Client: The target is a PRC-barrel domain-containing protein from Archaea, possibly just one domain of it, and the binder is a nanobody.

Target sequence: MTTIESKALLTRNVVSDRGTVIGKLVDLSLETRSGKITMLVVKPSNEVDVRLFKTNDFGEIYIPFNAVKAIKDVIIVNETGLPRA

Starting nanobody: DVQLVESGGGLVQPGGSLRLSCAASGFVSNILTLGWFRQAPGKEREFIGAIGLSSGRTYYAVSEKGRFTISRDNSKNTLYLQMNSLRPEDTAVYYCAAERVSPSGYPPSENYAYWGQGTLVTVSS

Predicted complex (target, then binder):
């Protein structure tokens, strides 16, 4: 279940609803019983100052899935839902 | 909750190889990676590496130099650690652990919430 849908999203660009390229989707966390996506792991682009966000040890931004506005060729997220530091 | 059970530890000669397994079972919520740690006597617990459950990405500690390889079964319920060219200083208890991410936020410092009991690896002639 989760591998089909979640694999299709990996490597897509993540952009904000204000047009900023946030980065590229590199991983997901899941609720294994339902297969629902809970968090996005995003490798930030050069446009993003990573010091403004909570990141893991590799400088990657965790974005809650409830911040996702749309999934098209790119993943569009609400800028207000980003995990500021 | 998740249960993690390591196996495959034992006595091995220097230069030898050993493959550790970690069986993961139970309800698993918001898990990002499964990882391997080790703790030698009198030392702090040391991160070896991890694999992303969704992505399959592998992550290795900066100090790791390719003697160890992390992989996962196609069934996705078993994590492996392949250890090659073993040395006496690799003697330690090896732990499997699961990294949980909070759905409401990012808890920046306490990622590995679930741990196995460990399996002992002894490298000695």
């Amino acid at each position: 279940m989760t591998t089909i849908e979640s694999k299709a999203l990996l490597t897509r660009n993540v952009v904000s609803d204000r047009g900023t390229v946030i980065g590229k989707l590199v991983d997901l966390s899941l609720e294994t019983r339902s297969g629902k996506i809970t968090m996005l792991v995003v490798k930030p682009s050069n446009e993003v100052d990573v010091r403004l966000f909570k990141t893991n040890d590799f400088g990657e931004i965790y974005i809650p899935f409830n911040a996702v506005k749309a999934i098209k060729d790119v993943i569009i997220v609400n800028e207000t839902g980003l995990p500021r530091a | 909750d998740v249960q993690l059970v390591e196996s495959g530890g034992g006595l091995v000669q220097p230069g030898g190889s050993l493959r550790l397994s970690c069986a993961a079972s139970g309800f698993v919520s918001n898990i990002l990676t499964l990882g391997w740690f080790r703790q030698a006597p009198g030392k702090e617990r040391e991160f070896i590496g991890a694999i992303g459950l969704s992505s399959g990405r592998t992550y290795y500690a900066v100090s790791e130099k390719g003697r160890f390889t992390i992989s996962r079964d196609n069934s996705k319920n078993t994590l492996y650690l392949q250890m090659n060219s073993l040395r006496p200083e690799d003697t330690a208890v090896y732990y499997c652990a699961a990294e949980r991410v909070s759905p409401s936020g990012y808890p920046p410092s306490e990622n590995y919430a679930y741990w196995g009991q460990g399996t002992l690896v002894t490298v000695s002639s």

What is the site like?

Consultant: It combines strands, loops and a little helix, mixing nonpolar and charged side chains. All structures and binding changes here come from computation, not measurement. Numbering runs sequentially along each chain, without an antibody scheme. Each nanobody mutant is compared with the best design so far, the reference.

Client: What does L32Y/S55R do?

Consultant: It is predicted to impair binding. The edits enlarge side chains in CDR1 and CDR2, but neither the start nor the mutant docks reliably, so contacts cannot explain the loss.

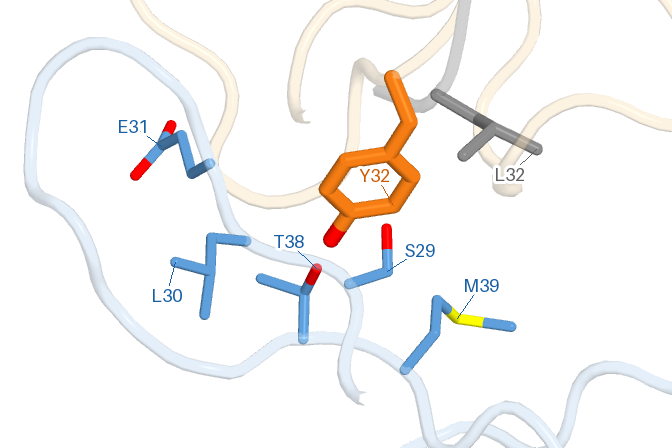
L32Y near target Ser29, Leu30 and Met39, with the old binder laid onto the new pose (old side chain gray, new orange, target blue). These views use one predicted model apiece and draw its polar contacts as dashes; the text goes by what most predictions agree on, which may be fewer bonds.

Client: And L32T/G52R/V101L, with an edit in each CDR?

Consultant: Predicted affinity is lower. The placement is again too uncertain to interpret, and the start remains the reference.

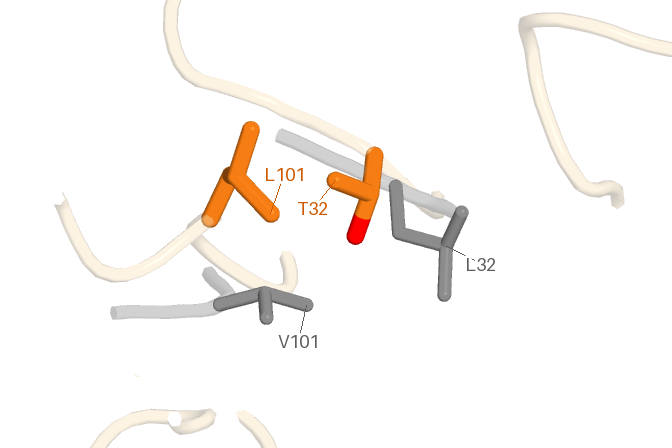
L32T and V101L, with the old binder laid onto the new pose and no target residue near enough to draw.

Client: How about N30D/S54V/R57K?

Consultant: This is predicted to improve binding greatly, and it becomes the reference. A well-defined pose appears. In CDR1, Asp30 makes a backbone-to-backbone hydrogen bond with target Leu30 and also bonds to target Thr38. In CDR2, Val54 rests against target Leu28 and Leu30, while Lys57 forms a salt bridge with target Glu60. Valine plausibly suits those leucines better than polar serine does, but no edit can be credited alone.

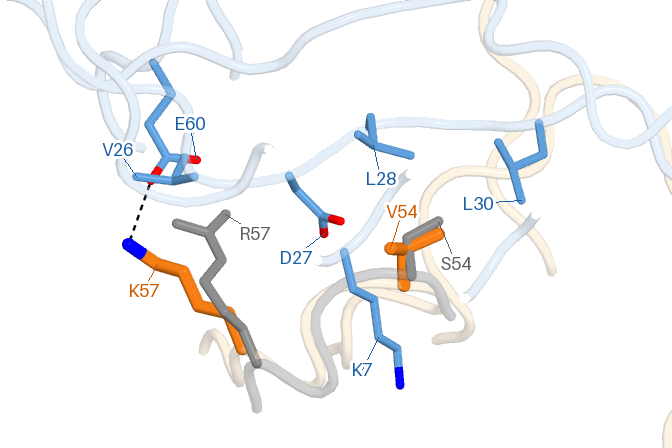
S54V and R57K with target Leu28, Leu30 and Glu60.

Client: What happens with G52H/Y59W in CDR2?

Consultant: Predicted affinity is much lower, and the pose becomes uncertain. In the reference, Gly52 grazes target Asp27, while Tyr59 lies against target Phe58 and Glu60, hydrogen-bonding to the latter. Histidine may not fit where glycine does, and tryptophan lacks tyrosine's hydroxyl.

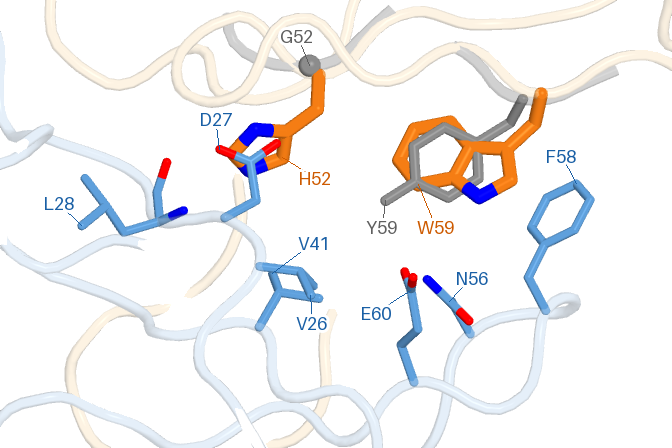
G52H and Y59W laid onto the reference pose, near target Asp27, Phe58 and Glu60.

Client: And V54Y/S102P?

Consultant: The pair is predicted to impair binding severely, leaving no dependable pose. Tyrosine may be too large for Val54's place against the target leucines. Ser102 in CDR3 has no lasting target contact, but proline there could distort the loop.

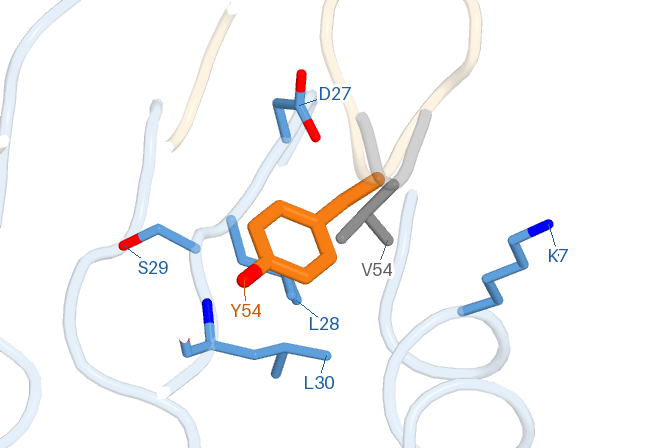
V54Y laid onto the reference pose, beside target Lys7, Leu28 and Leu30.

Client: What about F27Y/G52D/P107T?

Consultant: Predicted affinity falls sharply, and the docking is unresolved. In the reference, Phe27 in CDR1 leans on target Arg33, and Pro107 in CDR3 on target Tyr62. Both become more polar, while Asp52 might repel target Asp27. Any of these could contribute.

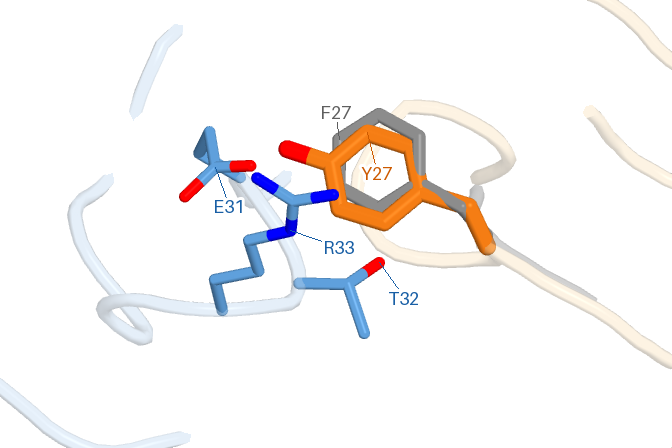
F27Y laid onto the reference pose, near target Glu31, Thr32 and Arg33.

Client: How does S29P/S55N/P107L fare?

Consultant: It is predicted to impair binding, and the nanobody sits differently. Ser29 skims target residues 30 to 32, whereas Pro29 makes a backbone hydrogen bond with target Arg12. Ser55 nestles against target Asp27 with hydrogen bonds, including through backbone; Asn55 still bonds to that aspartate and reaches the backbone of target Val26. Leu107 gives up proline's contact with target Tyr62. New hydrogen bonds need not mean a better interface.

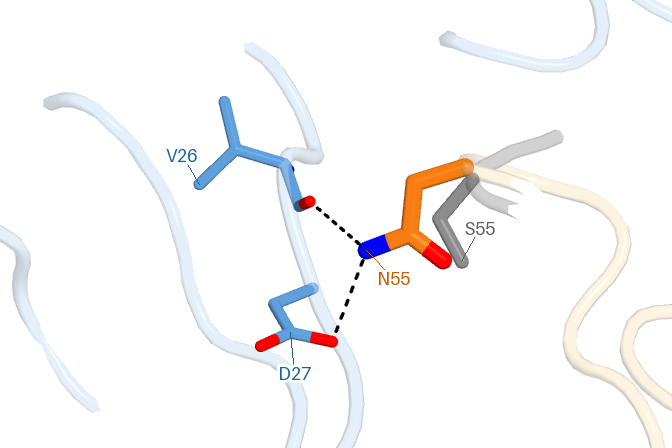
S55N with target Val26 and Asp27, the old binder laid onto the new pose.

Client: What of L53K/P103R/Y106F?

Consultant: Predicted affinity is far lower, with no trustworthy placement. In the reference, Leu53 in CDR2 brushes target Asp27. In CDR3, Pro103 lightly meets target Thr38 and Met39, and Tyr106 lies against target Lys54 and Pro83. Replacing proline may loosen CDR3, and any attraction between the new lysine and target Asp27 seems not to compensate.

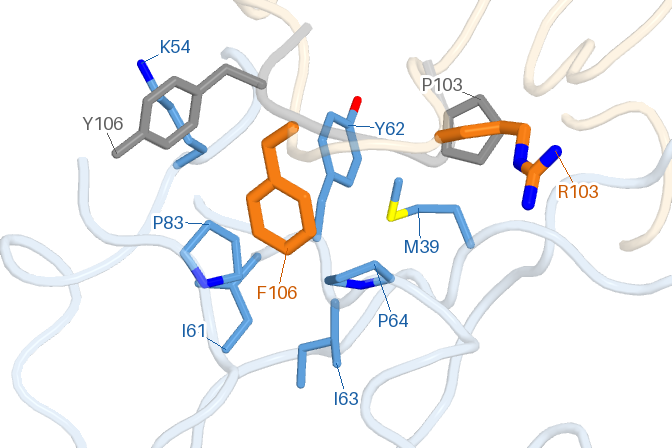
Y106F and P103R with target Met39, Lys54, Tyr62 and Pro83.

Client: And S55H/Y106W?

Consultant: These edits are predicted to impair binding badly, and no clear pose survives. Histidine probably cannot reproduce little Ser55's close hydrogen bonding with target Asp27, while tryptophan may crowd target Lys54 and Pro83.

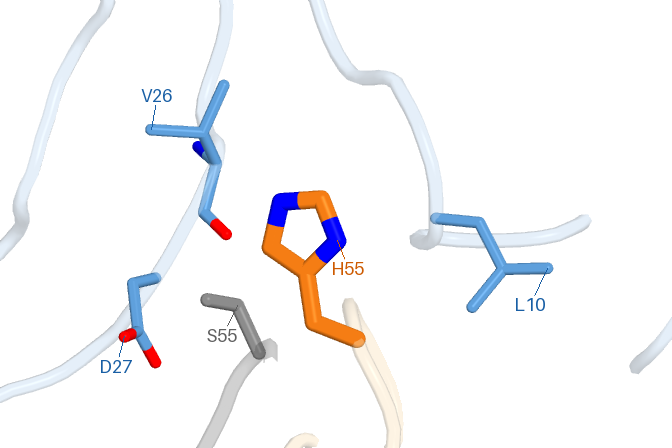
S55H beside target Leu10, Val26 and Asp27.

Client: What does S29G/L32A/K57Q give?

Consultant: Much lower predicted affinity, and an uncertain pose. The reference's Leu32 fits against target Asp27, Leu28, Val41 and Tyr62, a patch alanine is probably too short to cover. Neutral glutamine cannot keep Lys57's salt bridge, and glycine may make CDR1 floppier.

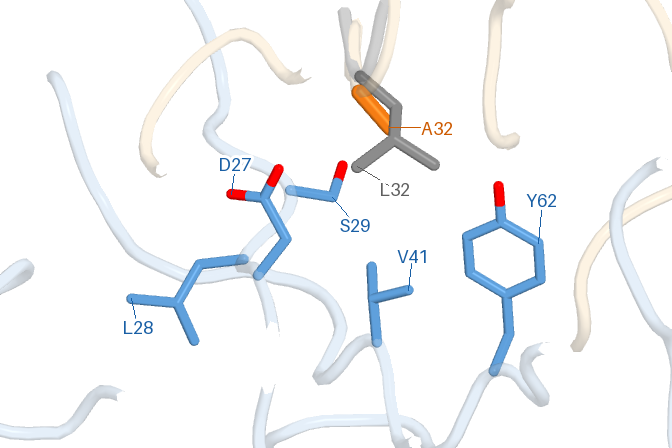
L32A among target Asp27, Leu28, Val41 and Tyr62.

Client: How about F27N/P103F?

Consultant: Binding is predicted to suffer greatly, and the mutant cannot be placed with confidence. Asn27 removes the ring that meets target Arg33. Phe103 puts a bulky ring where proline only just reaches target Thr38 and Met39, perhaps more than that space allows.

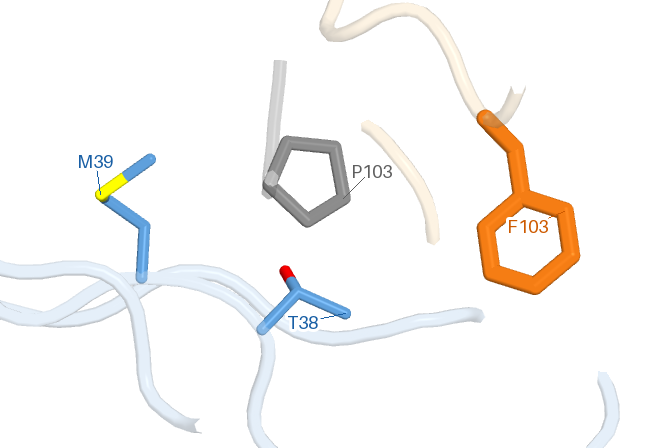
P103F laid onto the reference pose, by target Thr38 and Met39.

Client: And V54S/N111Y?

Consultant: Predicted affinity drops steeply, without a settled pose. Restoring serine removes valine's nonpolar surface beside target Leu28 and Leu30, which fits the idea that Val54 matters. However, CDR3's Asn111, in glancing contact with target Tyr62, also grows, so the causes stay entangled.

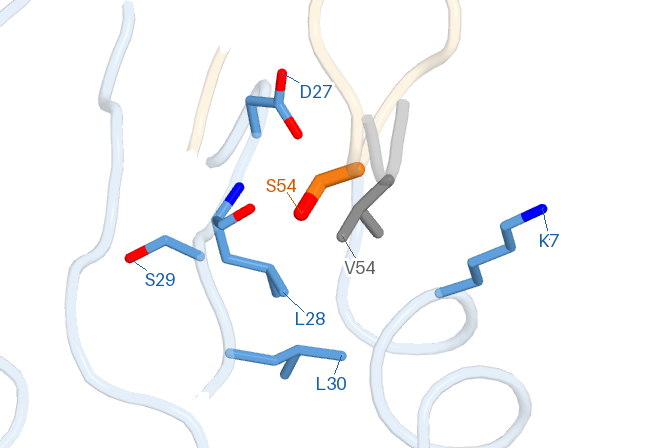
V54S laid onto the reference pose, near target Leu28 and Leu30.

Client: What happens with D30N/E110S?

Consultant: Predicted affinity is much higher, and this mutant becomes the reference. Asn30, the starting residue, keeps aspartate's hydrogen bonds to target Leu30 and Thr38 and also packs against that threonine. In CDR3, Glu110 has no stable target contact, whereas Ser110 touches and hydrogen-bonds to target Tyr62. Nearby, Pro107 takes over target Lys54 from Tyr106, and Pro108 gains target Met39 and Pro64.

The smaller serine may let CDR3 settle closer, and shedding negative charge may suit a site containing Asp27, Glu31 and Glu60. Neither edit is seen in isolation.

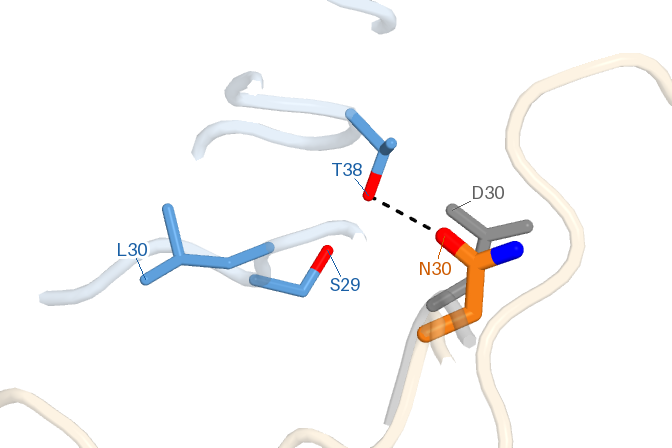
D30N with target Ser29, Leu30 and Thr38.

Client: What about S29Y/K57S?

Consultant: It is predicted to impair binding heavily, and the pose is no longer reliable. Ser29 now sits against target Glu31, where tyrosine may be too bulky. Ser57 has neither the reach nor the charge for lysine's salt bridge with target Glu60.

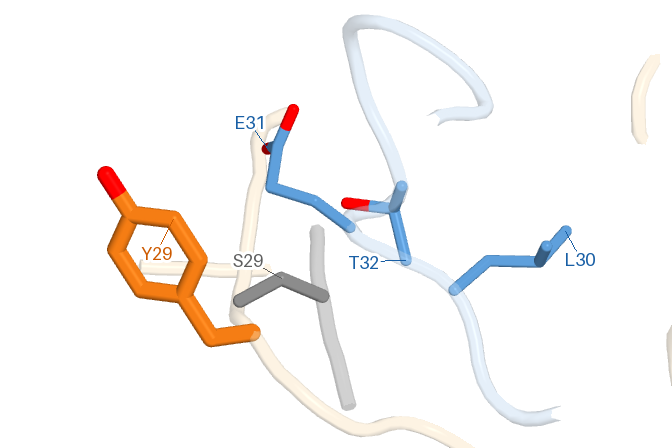
S29Y beside target Leu30, Glu31 and Thr32.

Client: And N30S/V54M/P108F?

Consultant: Predicted affinity is far lower. Ser30 still bonds to target Leu30 and Thr38, but without the backbone-to-backbone pairing. Met54 keeps the target leucines and adds target Thr3 and Lys7. Phe108 trades proline's partners, target Met39, Pro64 and Pro83, for Asn56 and Phe58. The binder's Ser29 and Pro103 also lose their packing, so disturbed loop seating may outweigh the added contacts.

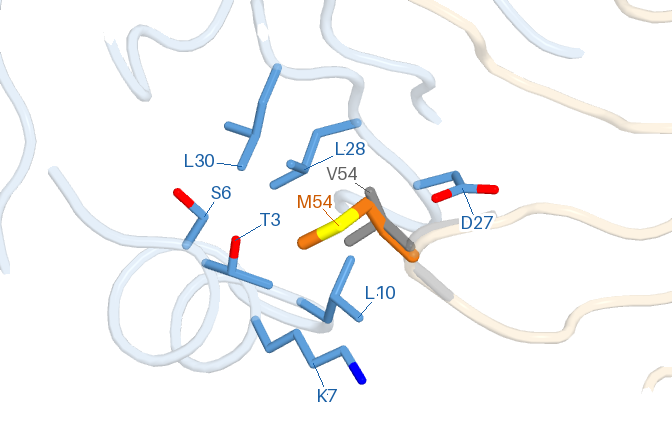
V54M with target Thr3, Lys7, Leu28 and Leu30.

Client: How does Y59S/P108A do?

Consultant: This mutant is predicted to impair binding substantially. Ser59 loses tyrosine's hold on target Phe58 and Glu60, and Ala108 leaves proline's patch, merely grazing target Asp57. The pose shifts: the binder's Ile31 now pairs with the backbone of target Leu30, while framework Phe47 leaves target Phe58. The smaller side chains probably offer too little surface to hold the arrangement.

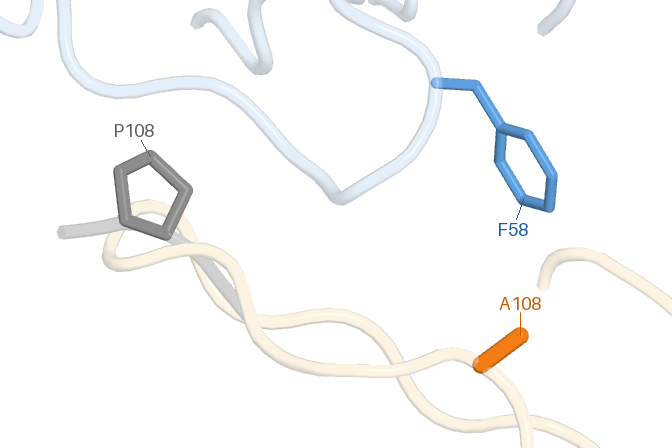
P108A near target Phe58, with the old binder laid onto the new pose.

Client: What of K57Y/Y106L?

Consultant: A large fall in affinity is predicted. Tyr57 finds no steady partner in place of the salt bridge. Leu106 meets target Lys54, where tyrosine only brushes target Leu82. The nanobody slides, gaining CDR1 contacts with target residues 30 to 32, but its Asn30 and Leu32 stop packing against target Thr38 and Leu28, respectively. Every mutant replacing Lys57 fares poorly, suggesting the salt bridge matters, though other edits always accompany it.

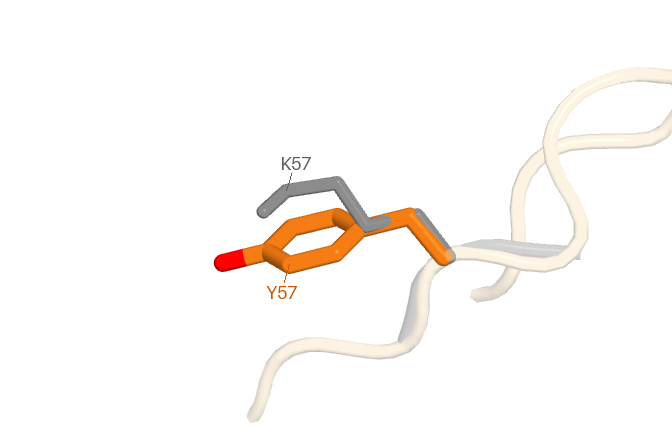
K57Y, with the old binder laid onto the new pose and no target residue near enough to draw.

Client: And N30V/L53R?

Consultant: Predicted affinity is much lower, with no credible pose. Valine's side chain cannot hydrogen-bond to target Thr38, and its branching may disturb the neighboring backbone pairing. Arginine replaces Leu53 at the edge of target Asp27; as with lysine there, a complementary charge does not appear to rescue the mutant.

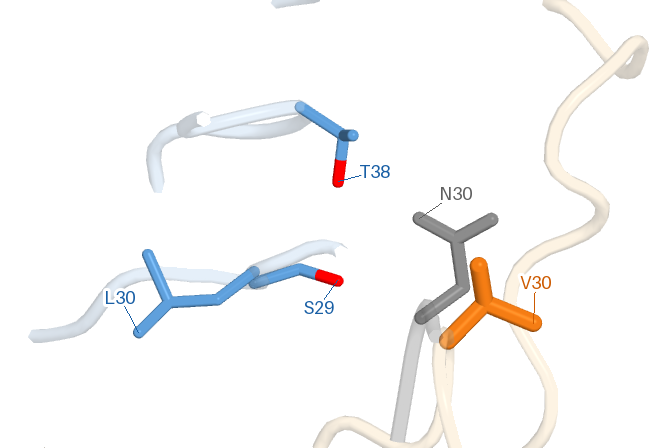
N30V with target Ser29, Leu30 and Thr38.

Client: Which design ranks highest overall?

Consultant: The D30N/E110S mutant, which differs from the start by S54V/R57K/E110S. Its predicted affinity is far higher than the start's, and its interface is modelled with confidence.

Its sequence: DVQLVESGGGLVQPGGSLRLSCAASGFVSNILTLGWFRQAPGKEREFIGAIGLVSGKTYYAVSEKGRFTISRDNSKNTLYLQMNSLRPEDTAVYYCAAERVSPSGYPPSSNYAYWGQGTLVTVSS

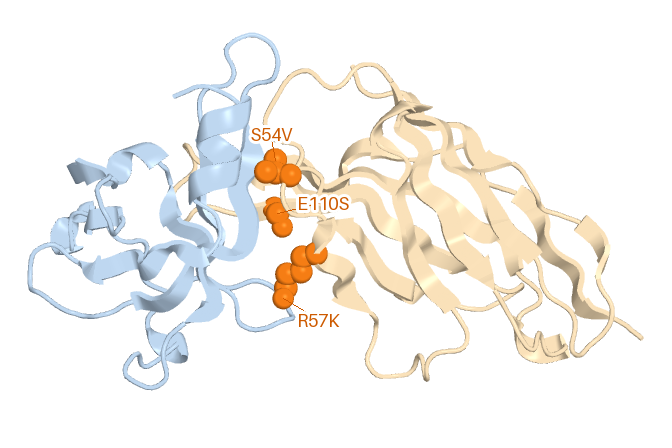
The whole complex, with the target pale blue, the binder pale orange, and the S54V/R57K/E110S side chains as orange spheres.

Client: So what does this target want from a binder?

Consultant: The predictions favor contact from all three CDRs, though grouped edits make each preference an inference. In CDR1, they favor Asn30 pairing with the backbone of target Leu30 and bonding to target Thr38, with nonpolar Leu32 covering target Leu28, Val41 and Tyr62.

In CDR2, they favor compact, nonpolar Val54 against the target leucines, small, polar Ser55 at target Asp27, and positive Lys57 at target Glu60. Tyr59 offers that glutamate a hydrogen bond and joins framework Phe47 against target Phe58.

In CDR3, they favor prolines at 103, 107 and 108 along target Met39, Lys54 and Pro64, and a small hydroxyl side chain at 110 for target Tyr62.

They disfavor mutants that enlarge binder positions 52 to 55, trim Leu32 or Tyr59, remove Lys57's charge or replace those prolines, even when new contacts appear elsewhere.